# Fitting a nanobody to an acidic surface

How does a binder cover exposed hydrophobic side chains when they are flanked by carboxylates, which are costly to remove from water? That is the problem at this site on an Activator of Hsp90 ATPase homologue 1/2-like C-terminal domain-containing protein from the Terrabacteria group.

Target: MTINAPVQDVWTTMLNEATYREWTSVFGESSYEGDWNQGSEIRFLGHDGDGSVAGMIATVEENRPNELISLRYTGQVVNGEDDTTSEAAKAFMGSHEKYAFSEFQGATTVDVELDSEDEFVAMFDDAWPPALEKLKEIVETRN

Starting nanobody: DVQLQASGGGSVQAGGSLRLSCVASQNIDRFLFLGWYRQVPGSQRERVALITKTRVKYAGSVEGRFTISRDNAKNSIYLQMNNLKPEDSAVYYCRAFRWIDYWGQGTQVTVSS

Backbone model:
């Protein structure tokens, strides 16, 4: 996905909590707790069908500003509580998600990758293109 | 809480057909993917078919013979299984995912030669 903006603007908009919620809304309601510092734990949260808090837990494996974010998934949030030990959590462990950024002539290319089971890859292929189009819209209309 | 109820299994001769159903206790359009899996005792559960909002995928061993579908009004997914073979005998489980996994209790399919 190419966004007609400098990489710093794309990076900031993608990771800022308020705008993160805007462009990720294509996945449904979502937000995060934590921070993007390398080594930090971050939780991606939403609501399940009964209104309970659900989500995914990751470690920020790599943060190279304006270049790369790499996440390693370590568990899930079930009914508001962390779960790193159940069979469902283990199925998700070891999945990696990467955001790569490069700038050429004032335009930024964002490349997103998921290294996971086929089900999650299929979901990713469905959801990320419209999410990145929303990100592009936000960045290009809000200097 | 989400519950999934699988049904439609049974015994059939090779070459026959069965249609499995999985009914969710909640609206299925909120799930990011749903699917059908099968397991023979002593083996790992294997993916048979997967449906997302825009995509359908099948295991190579069932492609062309099985069809997954969804009916949002009935909160259900289905697996139409045609030209069944003895190696298709297994317990079939439905799965739904949004933030966490939900699994049905399974329905037995037995295909005799």

Every structure and binding effect here is predicted by computation, not measured. Numbering is sequential along each chain and follows no antibody scheme. All mutations are in the binder, and each variant is built on and compared with the reference, the best design so far.

## 1. Phe97Leu

Q: Phe97 in CDR3 rests against target Met56, Phe120 and Met123. What does leucine do here?

A: The calculation strongly disfavors it and finds no reliable pose. Hydrophobicity alone seems insufficient without the ring's size and flat shape.

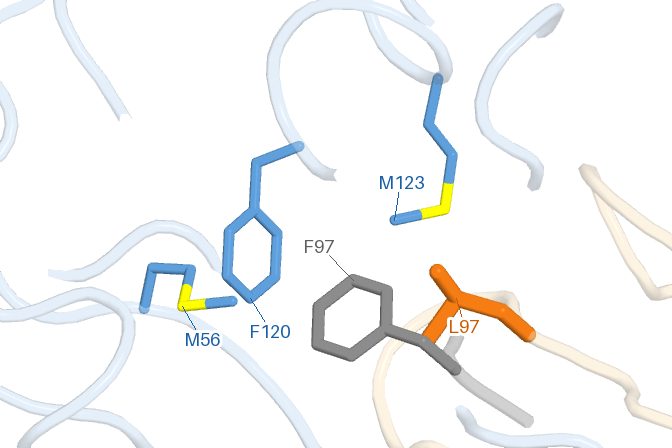
Phe97Leu beside target Met56, Phe120 and Met123, with the old side chain gray, the new orange and target residues blue. Throughout, dashed lines are the polar contacts of just the one model drawn; the description keeps to bonds found in a majority of the models.

## 2. Leu32Asp/Ile100Ala

Q: Leu32 in CDR1 touches target Met123, and Ile100 in CDR3 meets target Gln76 and Val78. What if both change?

A: The pair comes out ahead in the prediction and becomes the reference. Asp32 still touches Met123, while Ala100 only grazes the target's strands. Binder Asp1 gains backbone hydrogen bonds to target Asp48 and Ser52, though those to target Asp126 are lost. Less bulk may let CDR3 settle, but neither mutation is tested alone.

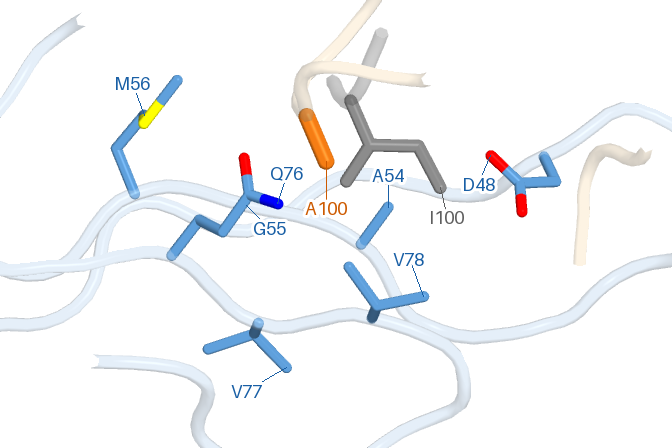
Ile100Ala near target Met56, Gln76 and Val78.

## 3. Phe97Asp

Q: How does aspartate fare where Phe97 meets target Met56, Phe120 and Met123?

A: It falls far behind in the prediction, without a dependable pose. Burying a charge against this nonpolar patch is probably costly.

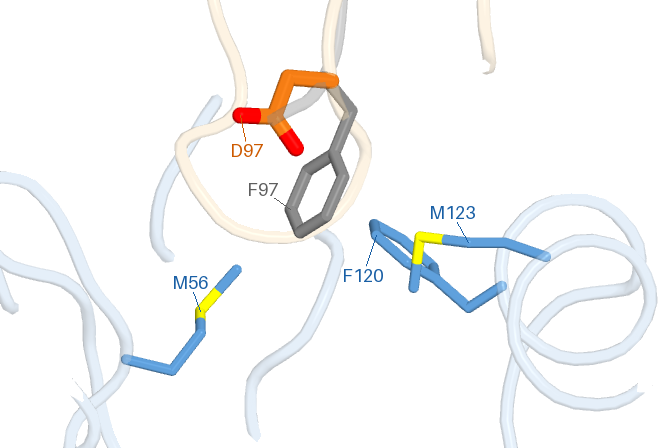
Phe97Asp overlaid on the earlier pose, with target Met56, Phe120 and Met123.

## 4. Arg30Asn/Tyr102Gly

Q: Arg30 in CDR1 hydrogen-bonds to the backbone of target His47. Tyr102 in CDR3 hydrogen-bonds to target Asp48 and touches target Val78. What follows from shortening both?

A: The variant is heavily disfavored by the calculation, and its placement is uncertain. Glycine removes the ring and may loosen CDR3, although either mutation could be responsible.

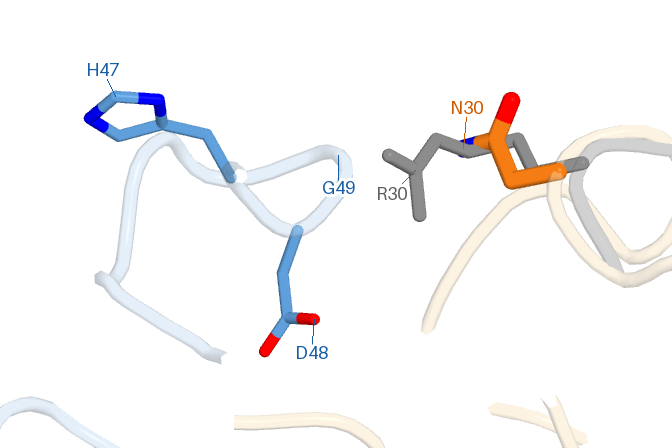
Arg30Asn overlaid on the earlier pose, with target His47, Asp48 and Gly49.

## 5. Ala100Lys

Q: Ala100 brushes the target's strands around Met56 and Val78. What does a long, positive side chain bring?

A: Lysine comes out behind in the prediction. It forms a salt bridge with target Asp48 and touches Val78, but binder Asp1 loses its backbone hydrogen bonds to the target. Making room for lysine may cost more than the bridge repays.

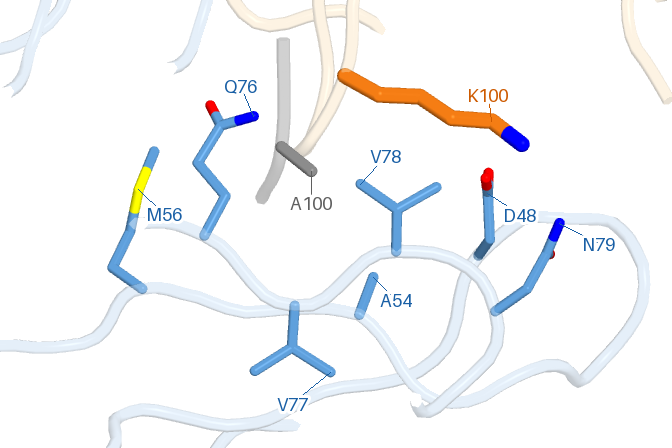
Ala100Lys near target Asp48, Gln76 and Val78.

## 6. Thr54Gln/Phe97Ser

Q: Thr54 in CDR2 hydrogen-bonds to target Asp126, while Phe97 covers the nonpolar patch. How do glutamine and serine compare?

A: The prediction puts them far behind, with no trustworthy pose. Losing the ring is the likely cause, given the single mutations at 97, but glutamine's share is unknown.

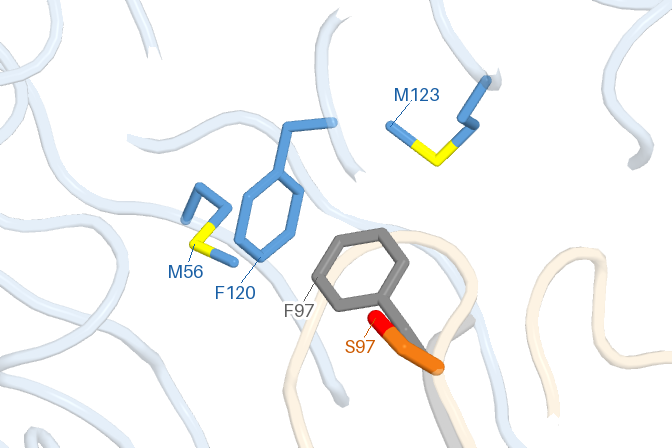
Phe97Ser overlaid on the earlier pose, with target Met56, Phe120 and Met123.

## 7. Asp101Leu

Q: Asp101 in CDR3 touches target Ala88 and makes a backbone hydrogen bond to target Gln76. Does its charge matter?

A: Leucine comes out about level in the prediction, so aspartate stays. The backbone bond survives and leucine reaches target Phe120, while binder Arg95 loses contact with that ring. The changes may cancel.

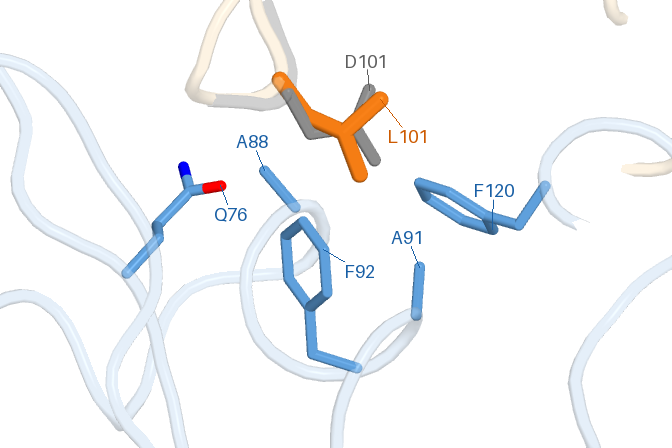
Asp101Leu near target Gln76, Ala88 and Phe120.

## 8. Asp101His

Q: What about histidine in place of Asp101, beside target Gln76 and Ala88?

A: The calculation disfavors it. Histidine keeps the backbone bond and reaches target Met56, Phe92 and Phe120. However, binder Phe33 and Arg95 lose contact with Phe120, and Arg95 loses its salt bridge to target Glu117. The new contacts apparently displace more useful ones.

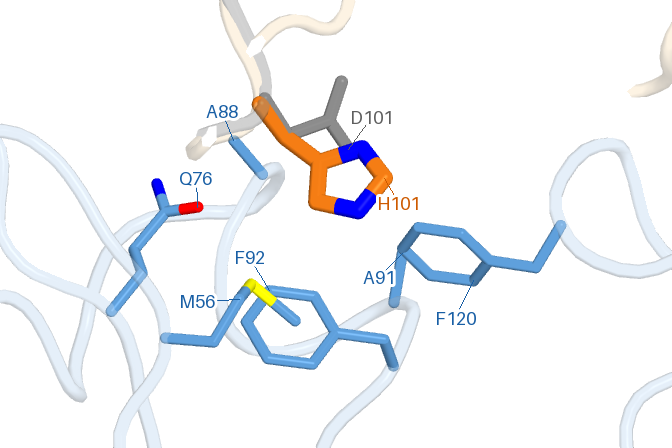
Asp101His near target Met56, Gln76, Phe92 and Phe120.

## 9. Phe33Arg

Q: Phe33 in CDR1 lies against target Glu119 and Phe120. How does arginine suit these mixed neighbors?

A: It is strongly disfavored by the calculation, and no convincing pose emerges. Despite the nearby acid, this position probably needs nonpolar packing.

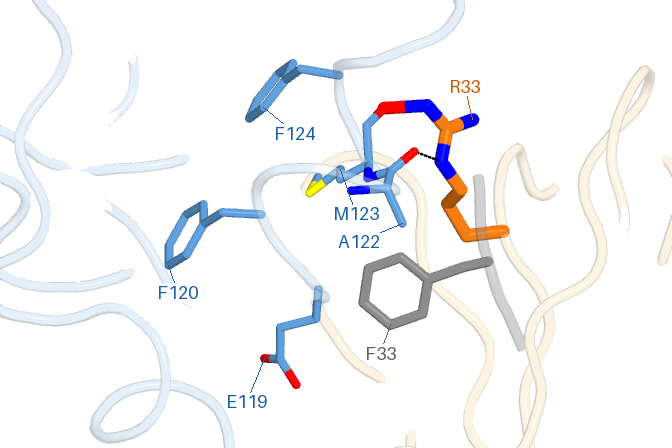
Phe33Arg near target Glu119, Phe120 and Met123.

## 10. Ile28Val

Q: Ile28 in CDR1 has no lasting target contact. What does trimming one carbon do?

A: Valine is favored by the calculation and joins the reference. It makes no steady contact either, but binder Trp99 gains contact with target Glu29 and a hydrogen bond to the backbone of target His47. An indirect shift of the loops is possible, though no local contact explains the gain.

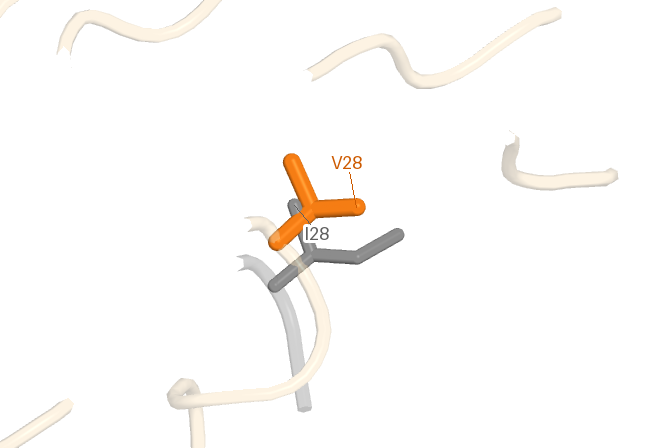
Ile28Val, with no target residue close enough to draw.

## 11. Thr52Arg

Q: Thr52 in CDR2 has no consistent target partner in this reference. What changes with arginine?

A: The prediction is essentially unchanged, and threonine stays. Arginine lies along target Ala122 and Met123 and forms a salt bridge with target Asp126. Desolvating and ordering its flexible side chain may offset those gains.

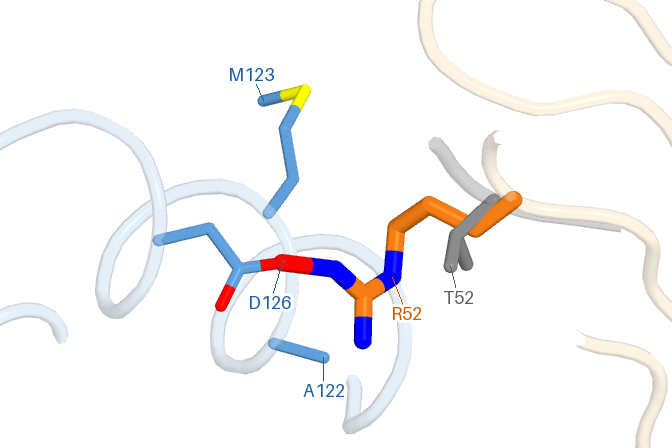
Thr52Arg near target Ala122, Met123 and Asp126.

## 12. Phe97Val/Trp99Thr

Q: Phe97 occupies the nonpolar patch, and Trp99 in CDR3 spreads over target Phe27 through Ser30, Gly46, His47 and Ala54. What happens with small, branched replacements?

A: They come out far behind in the prediction, lacking a credible pose. Lost aromatic surface is the likely reason, but Trp99's own contribution cannot be separated.

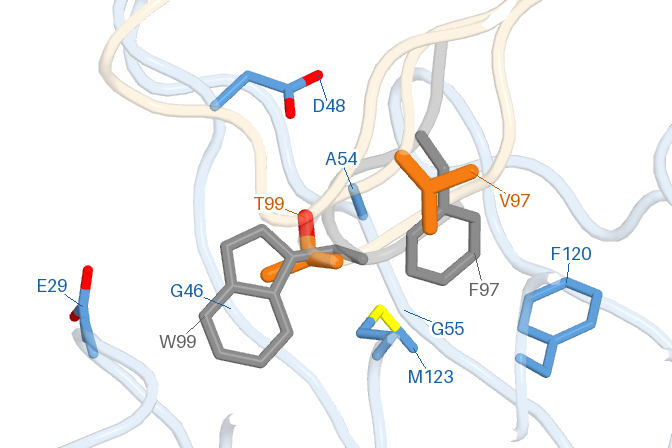
Phe97Val/Trp99Thr near target Glu29, Gly46, Ala54, Phe120 and Met123.

## 13. Arg30Asp/Lys57Glu

Q: Arg30 now touches target Gly49, while Lys57 in CDR2 has no regular target partner. What does reversing both charges do?

A: The calculation favors the pair, which becomes the reference. Neither new residue steadily touches the target. Binder Tyr102 gains packing against target Asp48, though binder Asp1 now sits near the like charge of target Asp50. The contacts do not explain why added acids help against an acidic site, or which mutation matters.

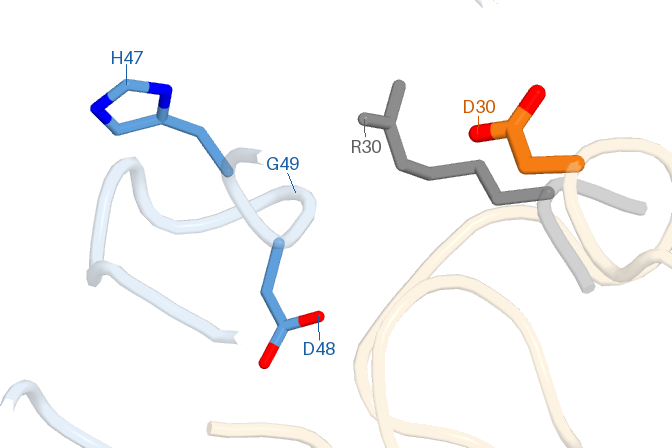
Arg30Asp near target His47, Asp48 and Gly49.

## 14. Asp32Leu/Arg95Lys

Q: Asp32 touches target Met123. Arg95 in CDR3 forms salt bridges with target Glu117 and Glu119 and leans on target Phe120. How do leucine and lysine fare?

A: Together they are strongly disfavored by the calculation, leaving the pose unresolved. Leucine allowed a pose in the starting design, so suspicion falls on lysine, which lacks arginine's broad, flat guanidinium group. No variant isolates that effect.

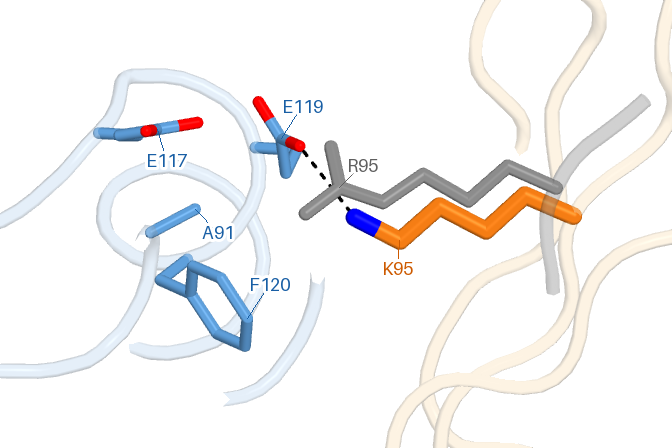
Arg95Lys near target Glu117, Glu119 and Phe120.

## 15. Ala100Met

Q: Ala100 still only skims the target's strands. What does a longer, nonpolar side chain do?

A: Methionine lands far behind in the prediction. It contacts target Gln76, Val78, Ala88 and Ala89, but binder Asp1, Val2 and Gln26 lose interactions around the target's Gly49 loop. As with lysine, bulk here seems to disturb the binder's N-terminus.

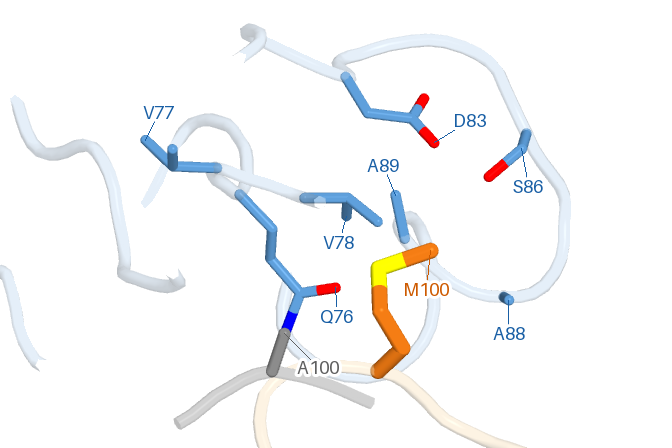
Ala100Met near target Gln76, Val78, Ala88 and Ala89.

## 16. Arg55Lys

Q: Arg55 in CDR2 rests on target Ala122. Does the kind of positive side chain matter?

A: The calculation shows no clear preference, and arginine stays. Lysine makes no persistent target contact, which suggests that touching Ala122 contributes little.

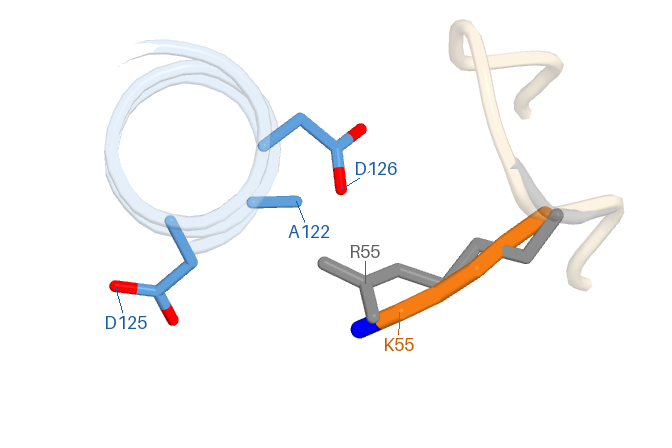
Arg55Lys near target Ala122, Asp125 and Asp126.

## What this target wants

The best design is variant 13, carrying Ile28Val/Arg30Asp/Leu32Asp/Lys57Glu/Ile100Ala. It comes out far ahead of the start in the prediction, with moderate confidence in its modelled interface.

Final nanobody: DVQLQASGGGSVQAGGSLRLSCVASQNVDDFDFLGWYRQVPGSQRERVALITKTRVEYAGSVEGRFTISRDNAKNSIYLQMNNLKPEDSAVYYCRAFRWADYWGQGTQVTVSS

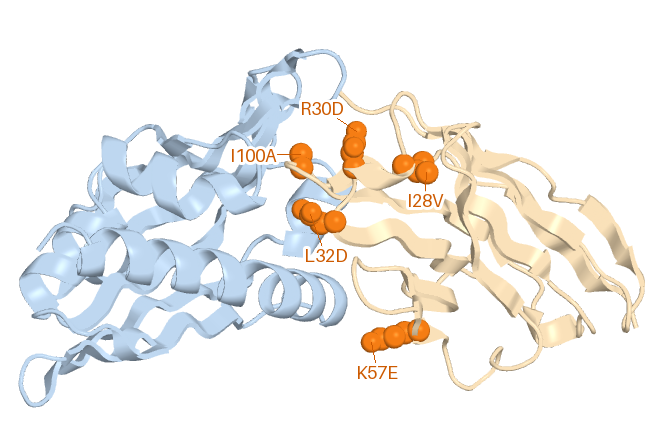
The final complex, with the target pale blue, the binder pale orange and mutated side chains as orange spheres.

The predictions favor an aromatic center, with binder Phe33 and Phe97 against target Phe120 and Met123. Around it, binder Arg95 and framework Arg47 pair with the target's acidic stretch from Glu117 to Glu119, and binder Trp99 and Tyr102 extend the interface. The case for these surrounding residues rests on modelled contacts and, except for Arg47, on paired mutations.

The predictions also favor a small residue at binder position 100, valine at 28, and acids at 30, 32 and 57 in the combinations tried. They disfavor the tested replacements of either central phenylalanine, long side chains at 100 and histidine at 101. An added salt bridge or extra packing brings no automatic predicted gain, especially when it displaces existing contacts.